# Editing a minibinder against a DUF3304 domain-containing protein

The target was a DUF3304 domain-containing protein from Xanthomonadales.

Target sequence: MLGLLASFAIATTGGCMAHTLTVDVVVFNYTPKALADIWVQDHYVGGFVQEYGPGGTGGGIYCCIEVKPGPTHVRWEYDRSPSDTRPDELFKRDVIGVIPKPHGAYKYLGVHIYPDDHVEFTLSRDIPDEKKERRCTDGECS

Starting binder sequence: GVHFSIDLRTHIFVIRPENVDAETFRRAFRVIGGLVENIREGDARDADQIERKLRELAREAGVQVASVTIADGEVVAVIEAA

Predicted complex (target, then binder):
Amino acid sequence: MLGLLASFAIATTGGCMAHTLTVDVVVFNYTPKALADIWVQDHYVGGFVQEYGPGGTGGGIYCCIEVKPGPTHVRWEYDRSPSDTRPDELFKRDVIGVIPKPHGAYKYLGVHIYPDDHVEFTLSRDIPDEKKERRCTDGECS
Amino acid sequence: GVHFSIDLRTHIFVIRPENVDAETFRRAFRVIGGLVENIREGDARDADQIERKLRELAREAGVQVASVTIADGEVVAVIEAA
């Protein structure tokens, strides 16, 4: 019977309770509608995010917020013409996305907003890129 | 103020608010996006044109440019409430 469990340790102290992540935020808008404003976990993280098109998305970096991993609210408002008098609630979204726990070094929280209004998060060390399978061609996005 | 930089080769911008209210930040974000678009389209091509456009967009948005430096392929600036 081999019982050699090397408890290496790991000089842990009681101080490793990382409840928040400090991140820069990059918003990727894959919808055909511009966003006027967006919030992640109640932090304002951007305004006027162009509709998806041949120029792509994700060119603006907001530094910085502290967020907690796990399920969270993402809210945004679609932009509209000043002459559009339809009720505000038609343009507002409030959805649940899941901020992943980090697996190693990180700096950027990618916020990917899709045409069906679901949200996907990424954590990465390097500036995130838009999803390749979502690239538009001649203004047509899948 | 709202601190920002623009990489003139990639047109990626970084925005960092510091001690500003949400409305000032929102206006600044719009100014910066408009400036980037003008640079990308070739409407503001050198340091003087970029600074003039930045100050024009800021005036139209009701905010002010506290500082701007354009050097080494980068715009670095601060926007404040008017």

All structures and binding outcomes here were predicted by computation, and none was measured.

## Step 1: Ile15Leu and Arg26Tyr

In silico, Ile15Leu and Arg26Tyr together lowered affinity for the target, so the starting design remained the current lead. Ile15, on the binder's second strand, had made backbone hydrogen bonds with target Ile61 and Cys63 and rested against Tyr62. Arg26, on the binder's first helix, had lain against target Tyr44 and formed a salt bridge with Asp37. The variant could not be placed reliably on the target, and neither edit could be blamed alone.

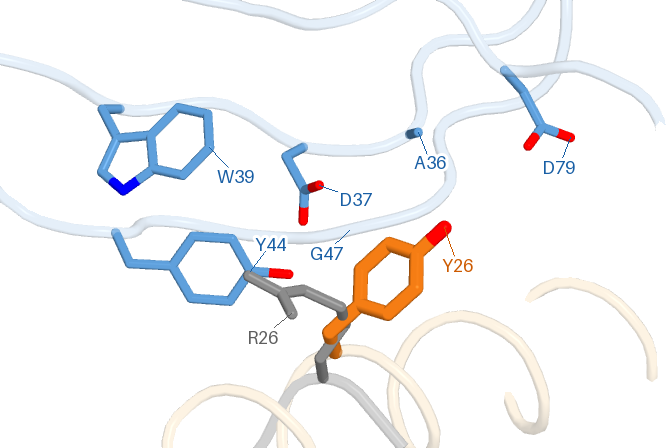
Arg26Tyr, with the old side chain in gray, the new one in orange, and target residues including Asp37, Trp39 and Tyr44 in blue. Here and below, any dashes link polar atoms that lie close in one sampled model; the text follows the consensus of the predictions, so the two can differ.

## Step 2: Pro17Phe

Pro17Phe appeared detrimental to predicted binding and was dropped. Pro17, on the binder's second strand, had leaned on target Tyr62, while the variant had no dependable bound arrangement. Proline is compact and restricts the backbone, so either added bulk or lost rigidity may have mattered.

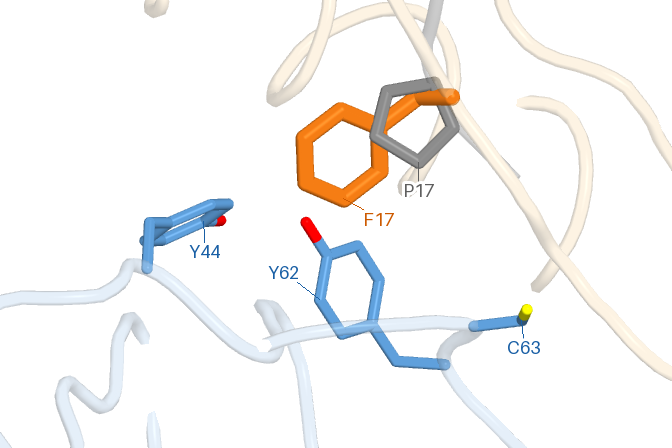
Pro17Phe laid onto the earlier design's pose, beside target Tyr44, Tyr62 and Cys63.

## Step 3: Phe29Gly

Taken alone, the Phe29Gly variant was predicted to bind far more tightly than the current lead, and it took over that role. The ring of Phe29, on the binder's first helix, had pressed against target Gly46 and Gly47. Glycine only grazed target Tyr44, Gly47 and Tyr62, but binder Arg30 gained a salt bridge with target Asp37, and the backbone of binder Arg26 gained a hydrogen bond to target Tyr44.

On the strand, binder Ile12 moved from target Ile61 to Gly59, and binder Pro17 lost its packing against target Tyr62. The ring had probably acted as a wedge, keeping the helix from settling onto the target.

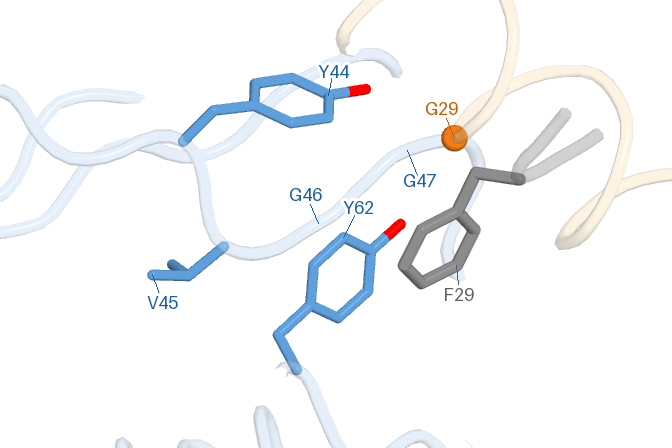
Phe29Gly among target Tyr44, Val45, Gly46, Gly47 and Tyr62.

## Step 4: Ile15Phe

The Ile15Phe variant was set against the current lead, and its computed binding was far inferior. Phenylalanine kept the backbone bonds to target Ile61 and Cys63 and touched Ile61 as well as Tyr62. However, binder Ile12 and Pro17 reverted to their starting contacts, and binder Arg40 lost a hydrogen bond to target Gln50. The larger side chain may have disturbed the seating of the strand. Ile15 stayed.

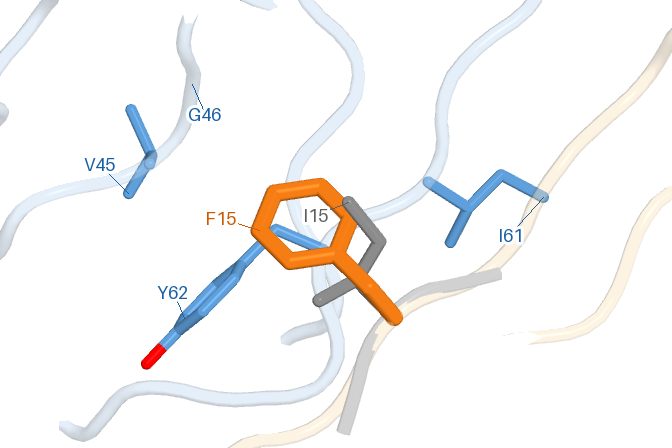
Ile15Phe beside target Val45, Gly46, Ile61 and Tyr62.

## Step 5: Arg30His

In silico, Arg30His left affinity about the same and was not carried forward. On the binder's helix, arginine had contacted target Ala36 and Gly47 and paired with the charge of Asp37. Histidine kept that packing and formed hydrogen bonds to Asp37 and the Ala36 backbone, while binder Arg40 lost its bond to target Gln50. The new hydrogen bonds plausibly made up for the salt bridge.

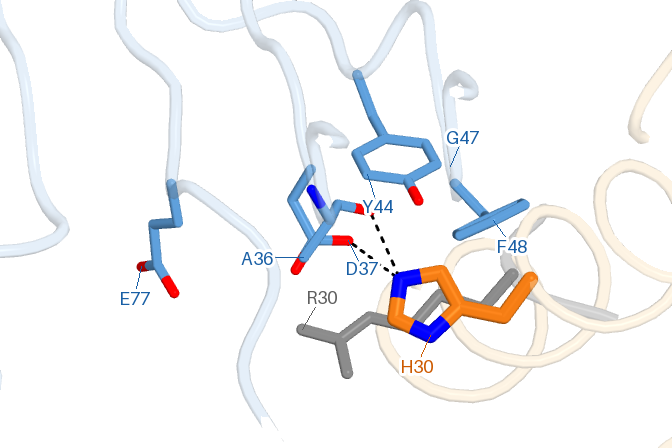
Arg30His with nearby target residues, including Ala36, Asp37 and Gly47.

## Step 6: Phe13Val

Phe13Val appeared strongly detrimental to modelled binding and was discarded. The binder's strand still paired with the backbone of target Gly59 and Ile61, but valine lost the ring's packing over Gly59 and Gly60. Binder Ile12, Glu37 and Arg40 also lost contacts with target Gly59, Phe48 and Gln50, respectively. Glycines leave a flat stretch of backbone exposed, which a ring probably covered better than a short, branched side chain.

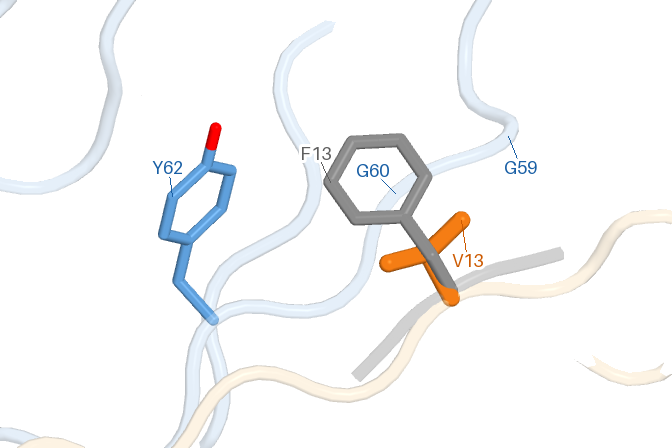
Phe13Val next to target Gly59, Gly60 and Tyr62.

## Step 7: Gly29Gln

On its own, the Gly29Gln variant was expected to bind far less tightly than the current lead, so glycine stayed. Where glycine had made only light contact, glutamine lay against target Gly46 and Gly47 and hydrogen-bonded to the Gly47 backbone. Yet binder Arg26 lost its backbone bond to target Tyr44, and binder Ile15 came away from target Tyr62. Like phenylalanine, glutamine seemed to prop the helix away, gaining local contacts at its neighbours' expense.

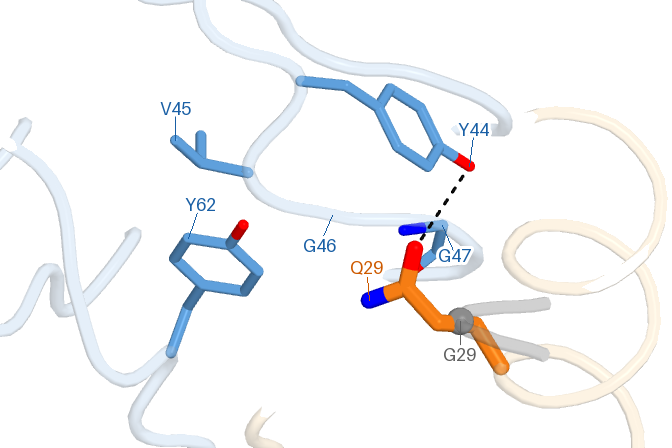
Gly29Gln among target Tyr44, Val45, Gly46, Gly47 and Tyr62.

## Step 8: Phe13Tyr

Set against the current lead, the Phe13Tyr variant showed superior predicted binding and replaced it, carrying Gly29 along. Tyrosine preserved the backbone pairing with target Gly59 and Ile61 and the cover over Gly59 and Gly60, while binder Ile12 regained contact with target Ile61. No hydrogen bond was seen for the added hydroxyl, so the contacts did not fully explain the gain.

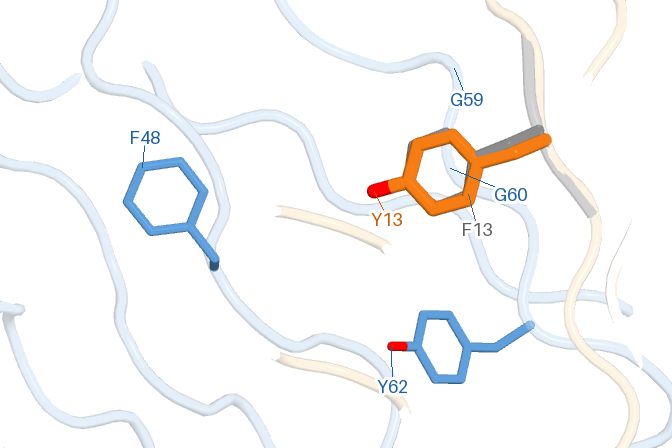
Phe13Tyr with target Phe48, Gly59, Gly60 and Tyr62.

## Step 9: Tyr13Asn

In silico, Tyr13Asn lowered affinity sharply, and tyrosine was retained. Asparagine kept the strand pairing and added a hydrogen bond to the backbone of target Gly59, but no longer covered Gly59 and Gly60. The binder shifted, and its Ile12, Arg30 and Glu41 lost contacts with target Gly59, Ala36 and Gln50, respectively. As with valine, the likely cause was the absence of a broad aromatic face.

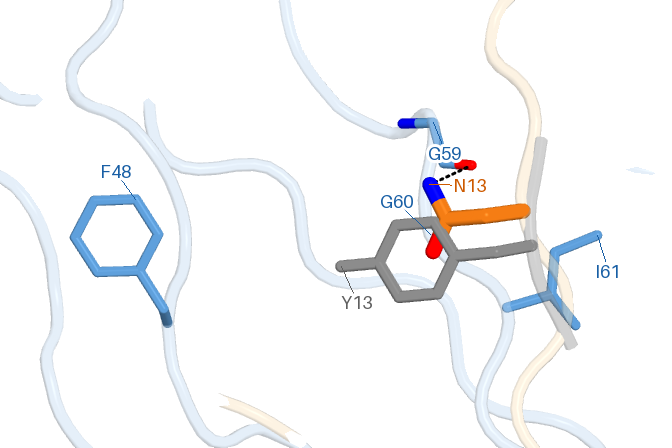
Tyr13Asn beside target Phe48, Gly59, Gly60 and Ile61.

## Step 10: Arg26Leu

Arg26Leu appeared highly detrimental to predicted binding and was rejected. Leucine only brushed target Asp37 and Tyr44, losing arginine's packing, its salt bridge with Asp37 and its backbone bond to Tyr44. Binder Ile12, Arg30 and Glu41 lost the same contacts as in the previous step. A branched, nonpolar side chain seemed poorly matched to this acidic and aromatic patch.

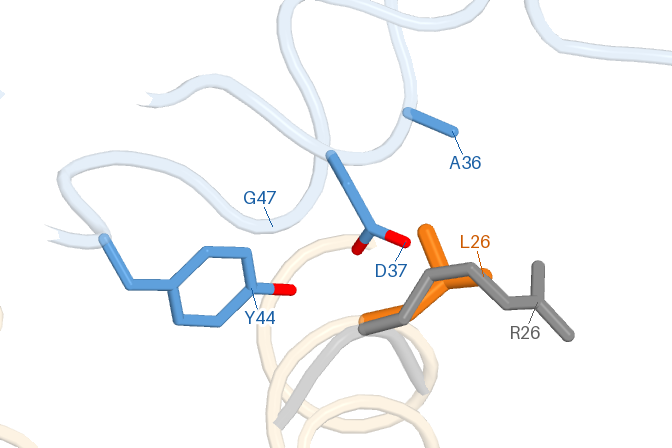
Arg26Leu, with the old binder laid onto the new pose, near target Ala36, Asp37, Tyr44 and Gly47.

## Step 11: Val14His and Ile15Val

Taken together, Val14His and Ile15Val were predicted to give tighter binding than the current lead, and both were carried forward with Tyr13 and Gly29. On the binder's strand, His14 lay against target Ile61 as valine had. Val15 kept isoleucine's backbone bonds to target Ile61 and Cys63 and its contact with Tyr62, while binder Ile12 lost its packing against target Ile61. Such similar contacts left the gain unexplained, and neither edit could be credited separately.

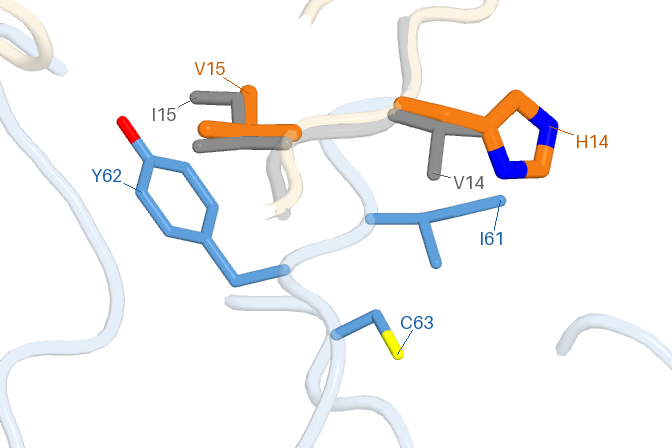
Val14His and Ile15Val alongside target Ile61, Tyr62 and Cys63.

## Step 12: Arg26His

The Arg26His variant was compared with the current lead, and its computed binding was essentially indistinguishable, so arginine stayed. Histidine gave up the salt bridge with target Asp37, but sat against Trp39 and Tyr44 and preserved the backbone bond to Tyr44. Read beside the leucine result, this suggested that the salt bridge was replaceable when close contact with the target's aromatic residues was maintained.

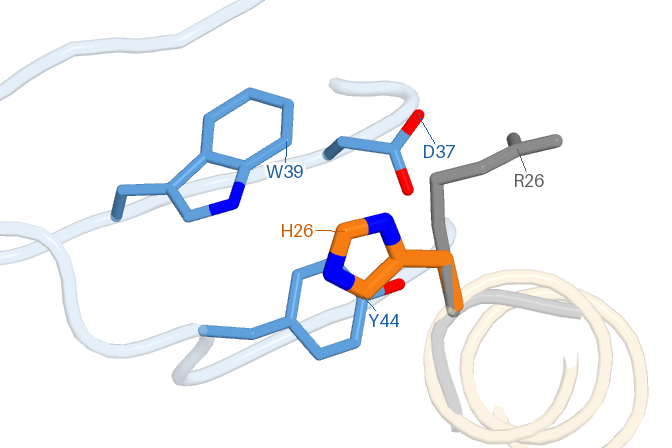
Arg26His with target Asp37, Trp39 and Tyr44.

## Step 13: Ile12Ser

In silico, Ile12Ser did not appreciably alter affinity and was not adopted. In the current lead, this strand residue only skimmed target Gly59 and Ile61, and serine stayed in faint contact with Gly59. Since a small polar residue served as well as a larger hydrophobic one, the side chain probably contributed little.

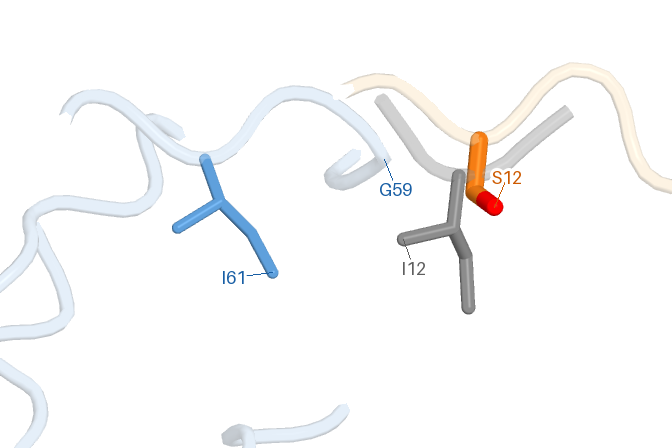
Ile12Ser near target Gly59 and Ile61.

## Step 14: Phe25Met and Glu41Asp

Phe25Met with Glu41Asp appeared inconsequential for predicted binding, and neither helix edit was kept. Phenylalanine had contacted target Tyr44 and Tyr62, whereas methionine reached only Tyr44. The shorter aspartate lost glutamate's hydrogen bond to target Gln50. The lost contacts seemed dispensable, although the effects of the paired edits could not be separated.

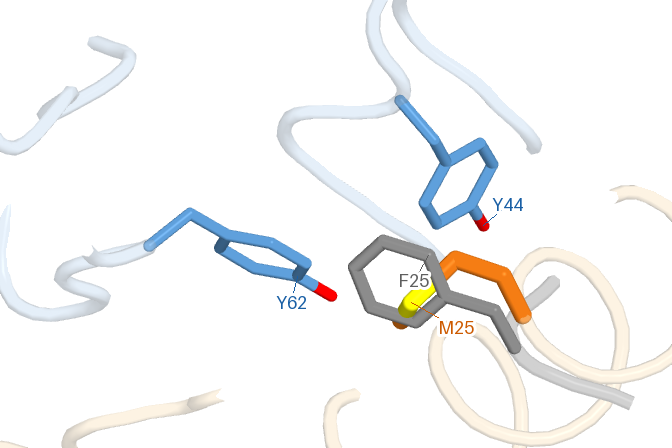
Phe25Met beside target Tyr44 and Tyr62.

## Step 15: Gly33Phe

Taken alone, the Gly33Phe variant was expected to bind much less tightly than the current lead and was dropped. Gly33, a helical turn beyond binder Gly29, had scarcely met target Gly47 and Phe48. The new ring rested on target Phe48 and Gln50, but binder Arg26 lost its backbone bond to target Tyr44. As at position 29, bulk on this face probably kept the helix from lying close.

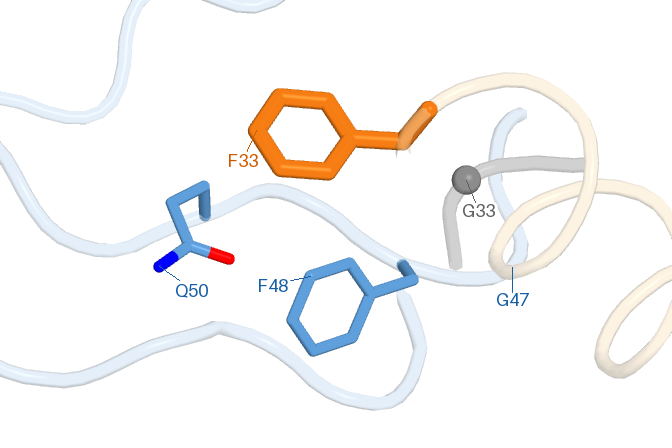
Gly33Phe with target Gly47, Phe48 and Gln50.

## Step 16: Glu41Val

Set against the current lead, the Glu41Val variant showed about equal modelled binding, and glutamate stayed. Valine could not form the side-chain hydrogen bond to target Gln50 and made no lasting contact with the target. In agreement with step 14, that bond seemed to add little, perhaps because water competes well for such polar groups.

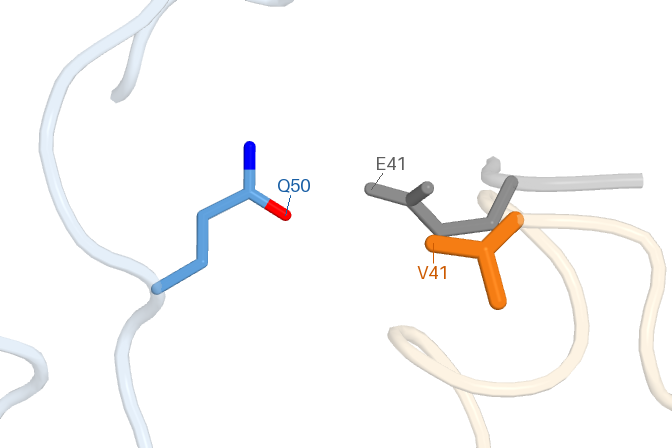
Glu41Val near target Gln50.

## Step 17: Pro17Phe

In silico, Pro17Phe, now made in the current lead, greatly lowered affinity, and proline was retained. Here proline had only glancing contact with target Cys63, yet the variant again could not be positioned with confidence. Lost contacts hardly explained so large an effect, which pointed instead to proline's compact shape or its restraint of the backbone.

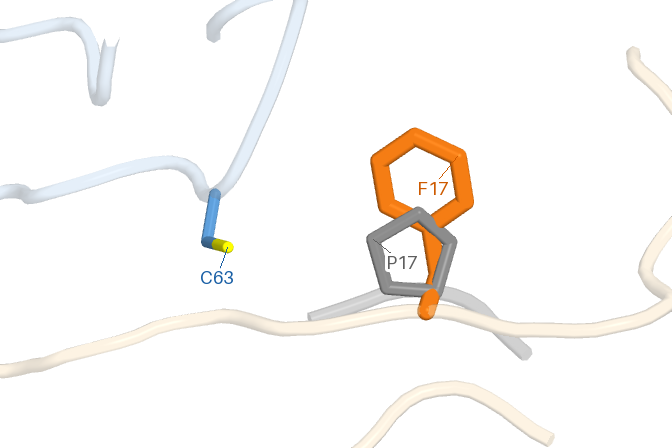
Pro17Phe laid onto the earlier design's pose, next to target Cys63.

## Step 18: Arg40Tyr

Arg40Tyr appeared inconsequential for computed binding and was not carried forward. Arginine, on the binder's helix, had made only slight contact with target Gln50 and Gly56. Tyrosine settled against target Gly55 and hydrogen-bonded to its backbone. These added contacts brought no clear benefit, possibly because they lay at the rim of the interface.

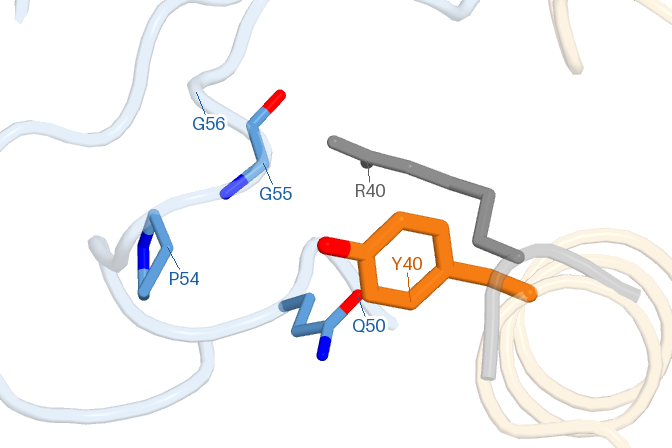
Arg40Tyr among target Gln50, Pro54, Gly55 and Gly56.

## The final design and what the target favored

The best design overall came from step 11 and carried Phe13Tyr, Val14His, Ile15Val and Phe29Gly. Its predicted binding was far better than that of the start, and its interface was modelled with confidence.

Final binder sequence: GVHFSIDLRTHIYHVRPENVDAETFRRAGRVIGGLVENIREGDARDADQIERKLRELAREAGVQVASVTIADGEVVAVIEAA

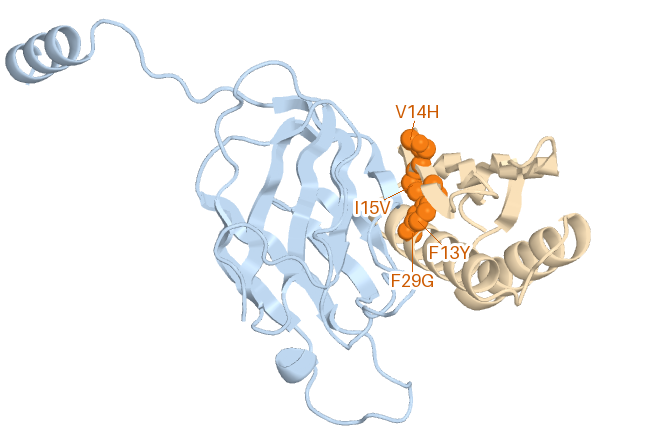
The whole final complex, with the target in pale blue, the binder in pale orange and the side chains that differ from the start as orange spheres.

The predictions favored a binder strand paired, through the backbone of positions 13 and 15, with target Gly59, Ile61 and Cys63. Position 13 called for an aromatic ring over target Gly59 and Gly60, with tyrosine ahead of phenylalanine. Position 15 suited valine or isoleucine against target Tyr62, and the best version combined binder Val15 with His14.

On the binder's helix, the predictions favored glycine at positions 29 and 33, facing the surface around target Gly47. Arginine or histidine served at position 26, against target Tyr44, and at position 30, as a polar partner for target Asp37. Binder positions 12, 25, 40 and 41 tolerated the replacements tried.

The changes to avoid, by these predictions, were removing the ring at binder position 13, placing leucine at 26, placing phenylalanine at 15 or in place of Pro17, and adding bulk at 29 or 33, even when it made new contacts.